# Recognizing a mixed aromatic and charged surface on a PH domain-containing protein

A surface that mixes exposed hydrophobic groups with charged ones poses a double problem: a partner must bury the former without stranding the latter away from water. This site, on a PH domain-containing protein from Actinomycetes, presented a short helix bearing tryptophans and methionine beside strands rich in valine and leucine, with arginines in both regions.

Target sequence: MTHISADAAGIHLEFPGWERWMAGRSAFTAPLDAIVDTSVEPGWTSEILGIRSGLVVSGYLKVGTFRHPSGVRRLVSMRRGQPLLRVALDRGTTGFDELLLSSPDAAAIAQAIDATAHHHRY

Starting sequence of the 74-residue minibinder: MDVSKLSEYQKEFYQVMEVMLGQLRGQGMSEATLAELDRAMNAFILDDSRANFERFRRVEAESGADQLRFPPNQ

Predicted structure:
């Protein structure tokens, strides 16, 4: 399972084992100032993500990078049955417009990002 | 494969494999092709090396599994 943490330096992802091949990286970090917004959804999204470079098991798991025909680029680690953390990113800084991340801790991670951003924005 | 000896992380990937193979069987993939894919995935579950990843990807592509699992509207 993808490891997700957030701190004053930003959001940090680790793709252990087989996930690193699907995501095309062992790790990813977005600095706090590249995070545009966060939200939490109760579970799996059905939205069309586009062309994948990873693994898709329909309705069960998506791990990889996705390019929507609109030009939106996403880094995705999504699993059925877990809350979904959505993180909007600055494309130019990070290479992605959005993260889609399943985690049992999605709400706590989103809250940590929001609390840290409020302290630093001031 | 002896599932009881897998790490918790390897068990997750084993479950992903079982779901994927079940979907491919339901879409009409032959048992011979499923067995070849299963063997490549088991090797990759046990050892996540680049060589086993590339073996899995080659078998997936040759079998058409990547096209059957990823329709445009999913």
């Amino acid at each position: 399972m993808t490891h997700i943490s957030a701190d004053a330096a930003g959001i940090h992802l680790e793709f252990p084992g087989w996930e690193r091949w699907m995501a095309g990286r062992s790790a990813f970090t977005a600095p706090l100032d590249a995070i545009v917004d966060t939200s939490v959804e109760p579970g799996w999204t059905s939205e069309i993500l586009g062309i994948r470079s990873g693994l898709v098991v329909s309705g069960y798991l998506k791990v990889g990078t996705f390019r929507h025909p609109s030009g939106v680029r996403r880094l995705v680690s999504m699993r059925r049955g877990q809350p979904l953390l959505r993180v909007a990113l600055d494309r130019g800084t990070t290479g992605f417009d959005e993260l889609l991340l399943s985690s049992p801790d999605a709400a706590a991670i989103a809250q940590a990002i929001d609390a840290t951003a409020h302290h630093h924005r001031y | 494969m002896d599932v009881s000896k897998l790490s918790e992380y390897q068990k997750e990937f084993y479950q992903v494999m079982e779901v994927m193979l079940g979907q491919l069987r339901g879409q009409g993939m032959s048992e011979a092709t499923l067995a070849e894919l299963d063997r490549a995935m088991n090797a990759f579950i046990l050892d996540d090396s680049r060589a086993n990843f590339e073996r899995f990807r080659r078998v997936e592509a040759e079998s058409g599994a990547d096209q059957l699992r990823f329709p445009p509207n999913q």

Structures and changes in binding were all predicted by computation, and none was checked by experiment.

In the starting model, the binder's first helix lay against target W18, V57, Y60 and L61. Its second and third helices met target W21 and M22, while its C-terminal loop reached the strand region around target R52 and V56. Each variant was made from the best design so far, called the baseline, and compared with it.

## S49->M

Binder S49, in the loop before the third helix, only grazed target W21. With methionine in its place, the complex was predicted to be far less stable.

The variant could not be placed reliably on the target, so its contacts were unknown. A long side chain may have disturbed the turn that positioned binder D48 and R50. Serine was retained.

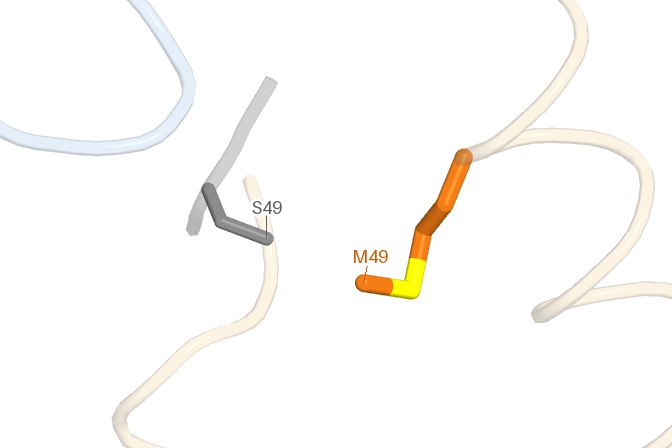
S49->M is shown with the variant laid onto the baseline pose, the old side chain gray and the new one orange; target residues, blue in other close-ups, are too distant to appear. The close-ups each come from a single predicted structure, whose polar contacts are dashed; some don't hold up in repeat predictions, and the text doesn't count them.

## S7->N

Binder S7 lay in the loop leading into the first helix and had no persistent contact with the target. Set against the baseline, the asparagine variant was predicted to be a far stronger binder, and it became the new baseline.

N7 made no lasting contact either. Nearby, binder E12 gained packing against target W18 and R79. Binder Y9 gained a backbone hydrogen bond to target W18, while giving up its earlier bond to that residue, a bond to target P16 and packing on target G17. An indirect adjustment at the start of the helix was plausible, although these exchanges did not explain the size of the gain.

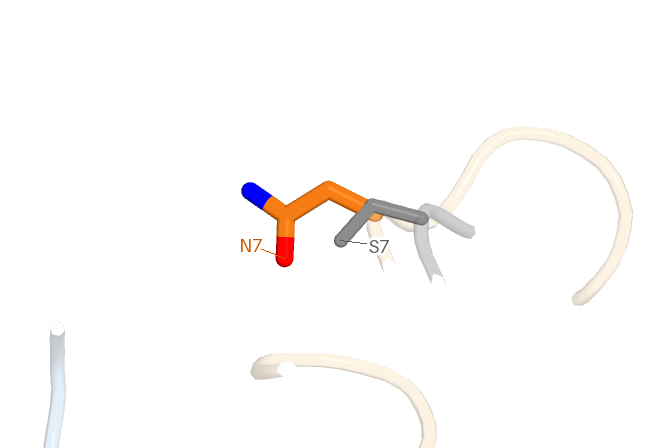
S7->N is shown with no target residue near enough to draw.

## R55->N

Binder R55, in the third helix, did not engage the target. With asparagine there, predicted binding held steady.

N55 was equally detached, suggesting that the interface had little use for this positive charge. The substitution was not carried forward.

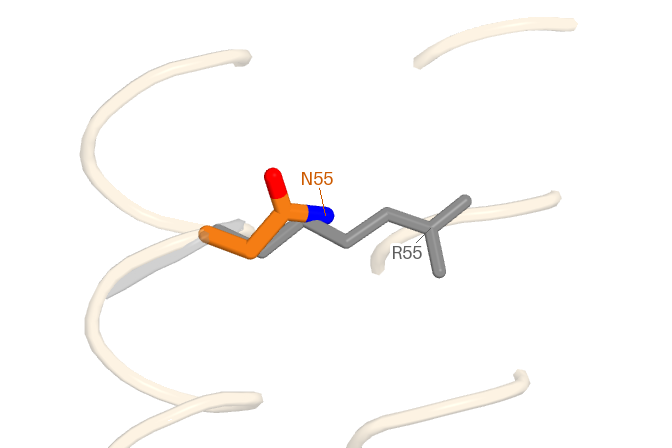
R55->N is shown with no target residue in range.

## F13->Y

Binder F13, in the first helix, rested against target W18, M22 and L55. Once it became tyrosine, binding was expected to decrease, and phenylalanine stayed.

Y13 kept target W18 and M22 but lost L55. The pose shifted, parting binder F56 from target M22 and bringing binder Q67 against target V56. The added hydroxyl probably fitted poorly among nonpolar groups, where the cost of shedding its water would be hard to repay.

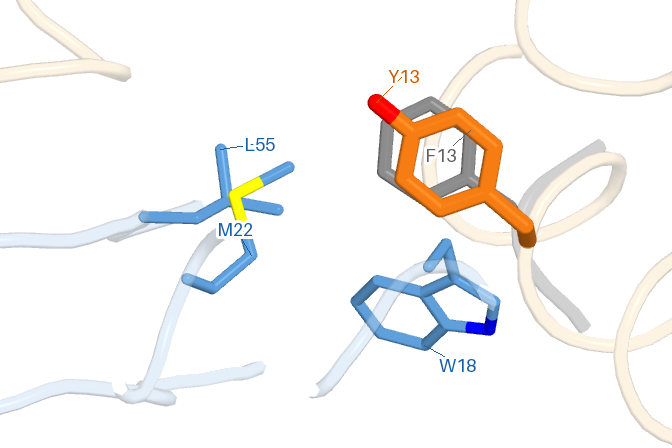
F13->Y is shown with target W18, M22 and L55.

## Y9->S

Binder Y9, early in the first helix, hydrogen-bonded to target H3, leaned on target P16 and bonded through its backbone to target W18. The serine variant was predicted to be on par with the baseline and was not adopted.

S9 preserved the backbone bond and formed a hydrogen bond to the main chain of target P16. The ring appeared dispensable, perhaps because this new bond offset the lost contacts.

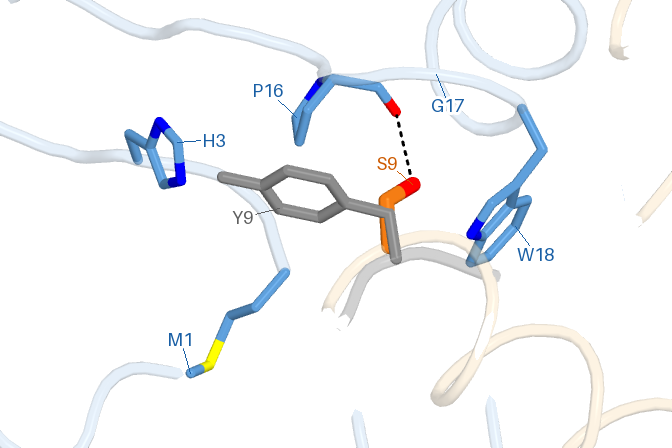
Y9->S is shown with target M1, H3, P16, G17 and W18.

## F70->Y

Binder F70, in the C-terminal loop, lay against target R52. A change to tyrosine left the modelled complex about as stable as before, and the baseline stood.

Y70 met the same arginine. Either ring could evidently supply that contact, and the hydroxyl found no steady partner.

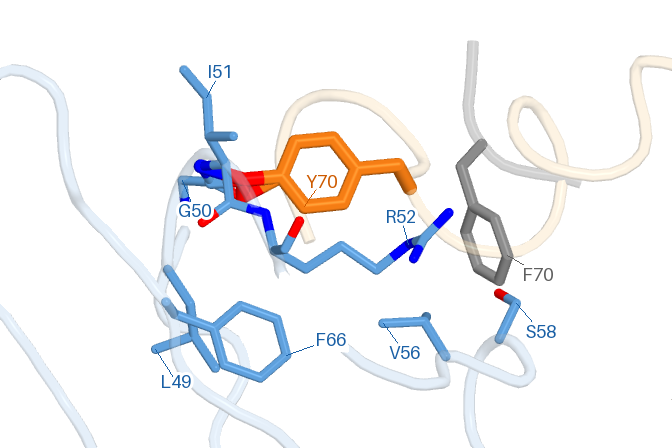
F70->Y is shown with nearby target residues including I51, R52, V56 and F66.

## R69->N

Binder R69, in the same loop, hydrogen-bonded to the backbone of target V56 but sat near the like charge of target R52. On acquiring asparagine, the binder was predicted to form a similarly stable complex.

N69 kept the bond, removed the charge opposition and added a main-chain hydrogen bond with target S58. The contacts did not explain why these apparent benefits brought no gain. Arginine remained.

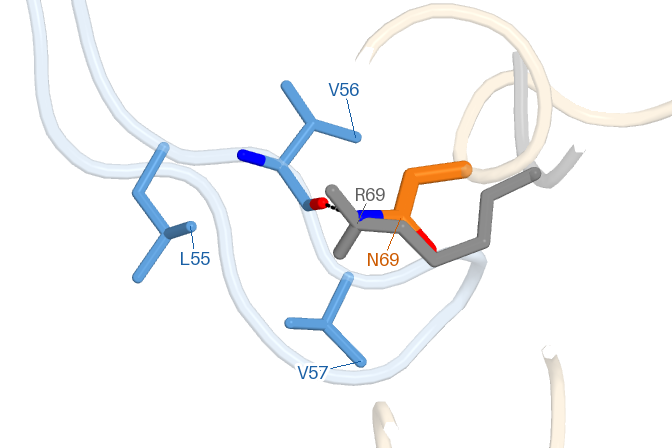
R69->N is shown with target L55, V56 and V57.

## E12->P

Binder E12, in the first helix, formed a salt bridge with target R79, bonded to the backbone of target M1 and lay against target W18 and R79, though close to the like charge of target E19. Compared with the baseline, the proline variant was predicted to be a far weaker binder and was dropped.

P12 held none of those contacts. Binder Y9 lost its backbone bond to target W18, and binder F13 lost target M22 and L55, although binder V16 and M17 gained packing. Proline lacks both a carboxylate and an amide hydrogen, so it probably distorted the helix as well as removing its polar anchor.

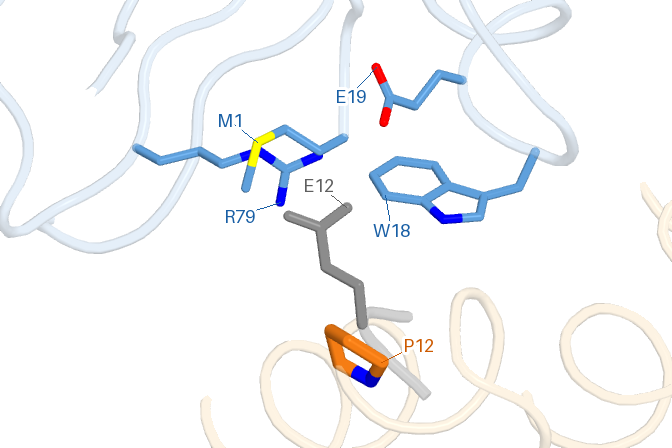
E12->P is shown with target M1, W18, E19 and R79.

## M20->Y

Binder M20, farther along the first helix, touched target V57. With tyrosine, computed binding was essentially unchanged, and methionine was kept.

Y20 covered the same valine, while binder R69 and F70 lost their contacts with target V56 and R52. The position seemed to accommodate a ring without profiting from it.

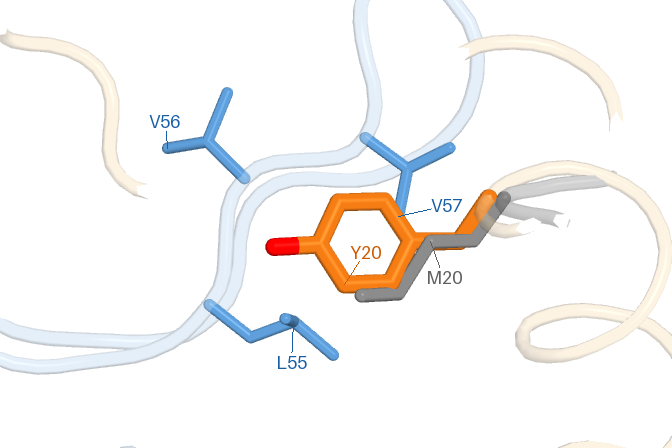
M20->Y is shown with target L55, V56 and V57.

## A51->E

Binder A51, near the start of the third helix, had no lasting partner on the target. Once glutamate replaced it, binding was expected to stay level with the baseline.

E51 also found no partner, and its charge presumably remained in water. The substitution was set aside.

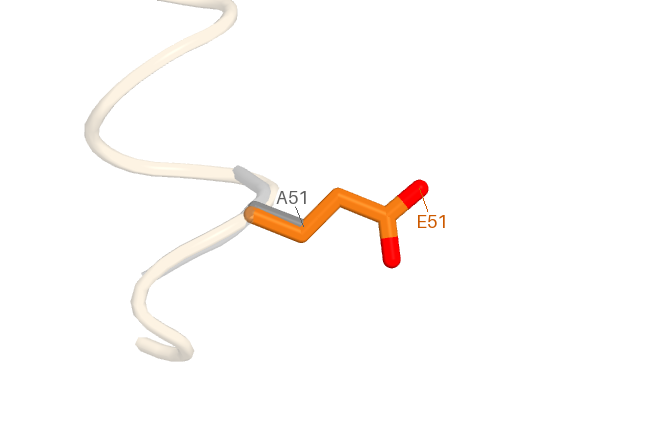
A51->E is shown with no target residue close enough to appear.

## F70->R

Binder F70, the loop residue resting on target R52, was next replaced by arginine. The variant was predicted to bind about as tightly as the baseline and was not kept.

R70 made no persistent contact. The ring's packing therefore seemed to contribute little in this pose, and the flexible arginine could probably avoid the target's nearby positive charge.

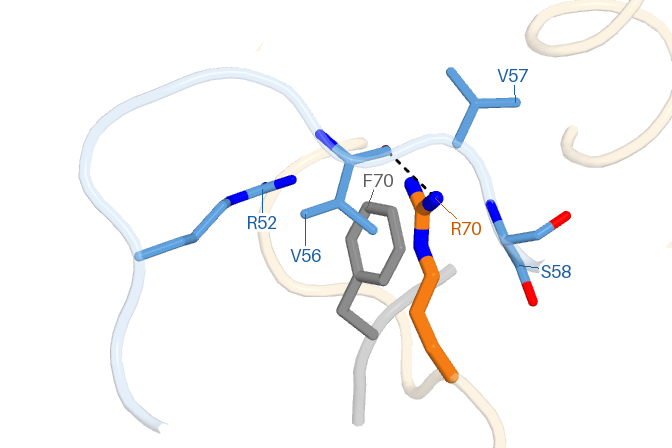
F70->R is shown with target R52, V56, V57 and S58.

## Q15->L

Binder Q15, in the first helix, just brushed target Y60. Owing to its replacement by leucine, the modelled complex weakened, so glutamine stayed.

L15 did not settle against the target. Binder V16 gained packing on target V57 and L61, and binder M17 on target L55, but binder E12 lost its hydrogen bond to target M1. That loss, along with a hydrophobic side chain left without a target partner, may have outweighed the added packing.

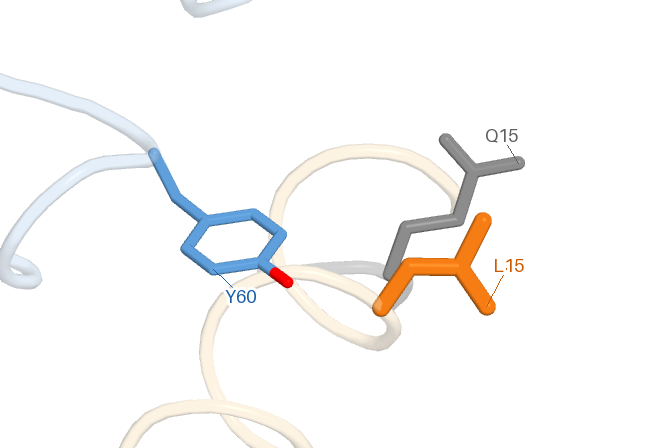
Q15->L is shown with target Y60.

## F13->V

Binder F13, whose ring reached from the first helix to target W18, M22 and L55, was shortened to valine. The resulting complex was predicted to be far less stable, and the baseline was retained.

V13 reached only target W18. Binder Y9 lost its backbone bond to that residue, binder E12 its packing on target R79, and binder F56 its contact with target M22. Valine was probably too short to span the patch, and its branching is also less favorable in a helix. Together with the tyrosine result, this suggested a need for both reach and a nonpolar tip.

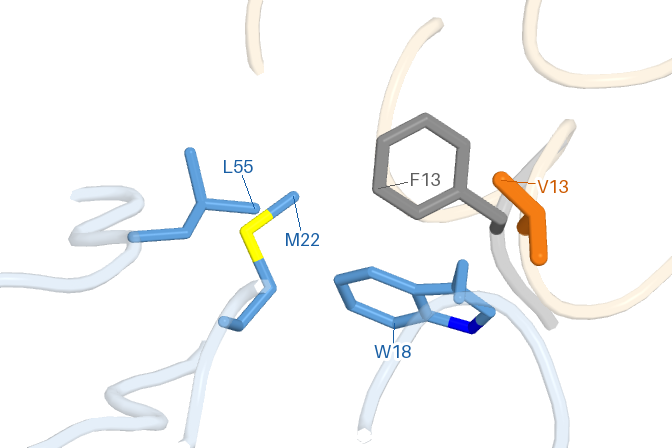
F13->V is shown with target W18, M22 and L55.

## D48->E

Binder D48, in the loop after the second helix, touched target G17, bonded to the backbone of target W18 and formed a salt bridge with target R20. Its own backbone bonded to target R20 and W21. Against the baseline, the glutamate variant was predicted to be a weaker binder and was discarded.

E48 kept the side-chain interactions and both touched and hydrogen-bonded to target W21, but the bonds from its own backbone disappeared. Binder F44 also lost target M22. Since charge was conserved, the extra methylene probably displaced the loop from its preferred spacing.

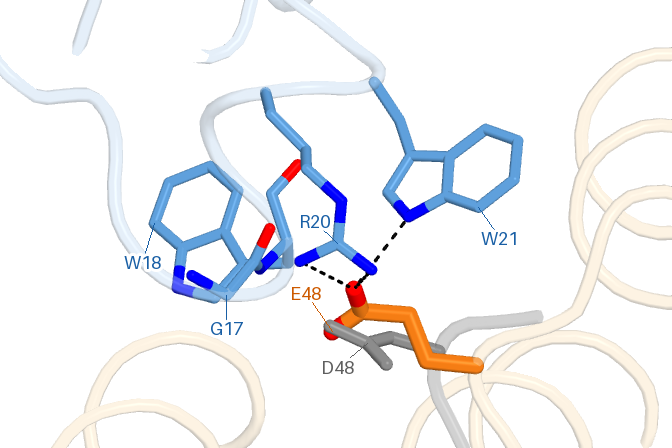
D48->E is shown with target G17, W18, R20 and W21.

## F70->M

Binder F70, against target R52 in the C-terminal loop, was also exchanged for methionine. Predicted binding held level, and phenylalanine remained.

M70 had no steady target contact. Aromatic, charged and flexible nonpolar side chains had thus fared alike, consistent with a loosely engaged position.

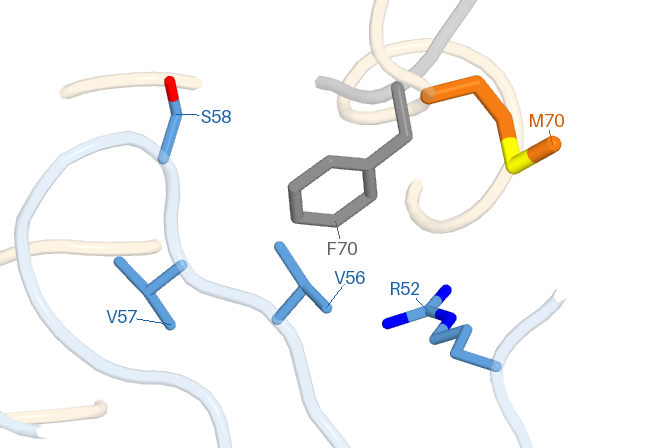
F70->M is shown with target R52, V56, V57 and S58.

## V16->I

Binder V16, in the first helix, made only glancing contact with target L55, V57, Y60 and L61. Once isoleucine was introduced, binding was expected to match the baseline, which was left unchanged.

I16 pressed against target W18 and L61, while binder D48 lost target G17 and binder R69 lost its bond to target V56. Better local filling may have been cancelled by these losses.

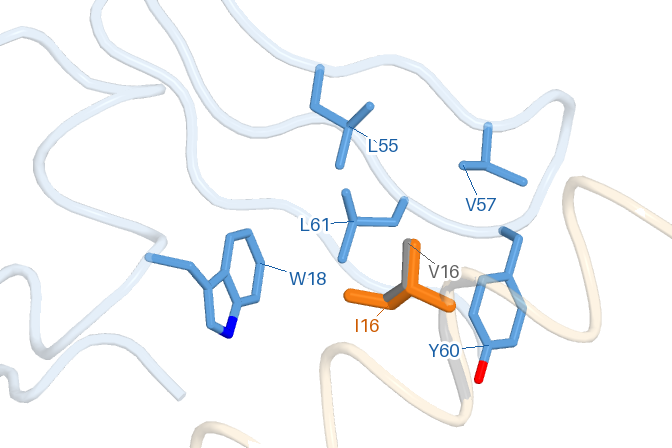
V16->I is shown with target W18, L55, V57, Y60 and L61.

## E12->I

Binder E12, the first-helix residue paired with target R79 and bonded to target M1, was replaced by isoleucine. The variant was predicted to bind more loosely than the baseline and was not adopted.

I12 lay against target M1, W18 and R79 but could form neither the salt bridge nor the hydrogen bond. A new bond from binder Q15 to target R79 apparently did not compensate. Both substitutions at this position pointed to the value of the carboxylate, with retained packing perhaps making isoleucine less costly than proline.

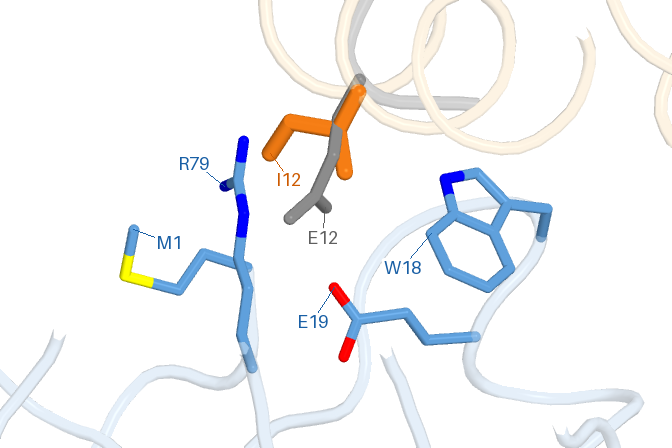
E12->I is shown with target M1, W18, E19 and R79.

## Q67->F

Binder Q67, in the C-terminal loop, had no persistent target contact. Owing to its replacement by phenylalanine, the modelled complex strengthened, and this variant became the baseline.

F67 rested on target V57, while its backbone bonded to target R52 and to the main chain of target V56. The pose shifted: binder D66 gained a salt bridge with target R52, binder L68 met target M22, and binder V16 met target Y60. In exchange, binder F13 lost target M22 and L55, and binder V19 lost target V57. The ring probably seated the loop along the strand, where backbone pairing could reinforce it.

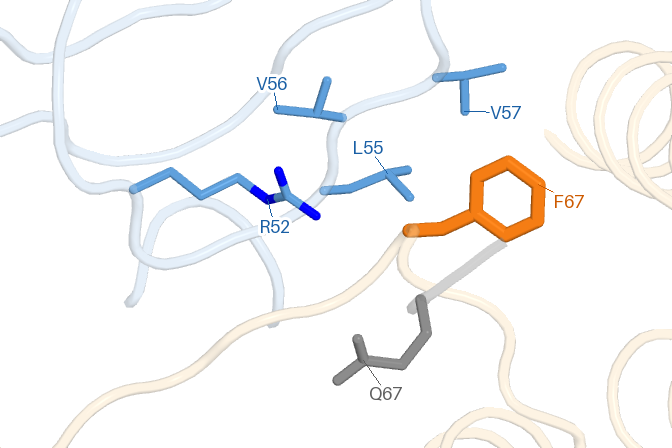
Q67->F is shown with target R52, L55, V56 and V57, the earlier binder being laid onto the new pose.

## The final design and the needs of the site

The best design was S7->N/Q67->F, which was predicted to bind far more strongly than the start and had a confidently modelled interface.

Final sequence: MDVSKLNEYQKEFYQVMEVMLGQLRGQGMSEATLAELDRAMNAFILDDSRANFERFRRVEAESGADFLRFPPNQ

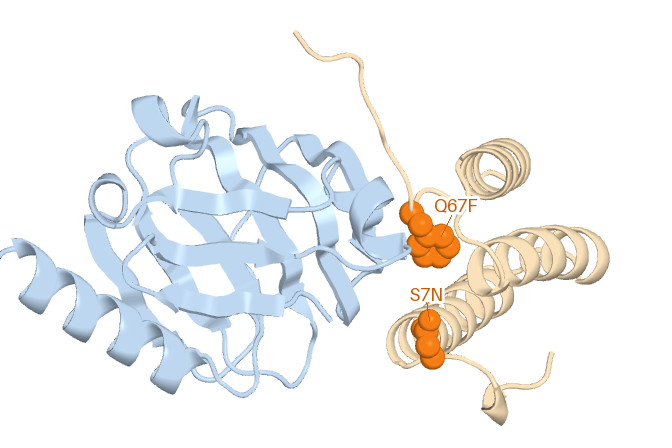
The whole final complex is shown with the target pale blue, the binder pale orange and the side chains that differ from the start as orange spheres.

The predictions favored nonpolar cover for target W18, W21 and M22. At binder position 13 this meant phenylalanine, in preference to a smaller or hydroxyl-tipped side chain. Binder F44 and F53 covered the same helix, although neither was varied. Beside that patch, the predictions favored glutamate at binder position 12, facing target R79 and M1, and the shorter aspartate at position 48, facing target R20.

Along the target strand, they favored phenylalanine at binder position 67, with the loop's backbone hydrogen-bonded to target V56 and G54. Away from direct contact, they preferred asparagine to serine at binder position 7, for reasons that remained uncertain. Binder positions 9, 16, 20, 51, 55, 69 and 70 tolerated the substitutions tried, though all were examined before the pose shifted and binder F70 moved onto target M22 and G54.

For predicted binding, the changes to avoid in the binder were proline or loss of the carboxylate at 12, valine or tyrosine at 13, leucine at 15, a longer acid at 48 and methionine at 49. The favored binder set phenyl rings against the target's hydrophobic groups and acids of suitable length against its arginines.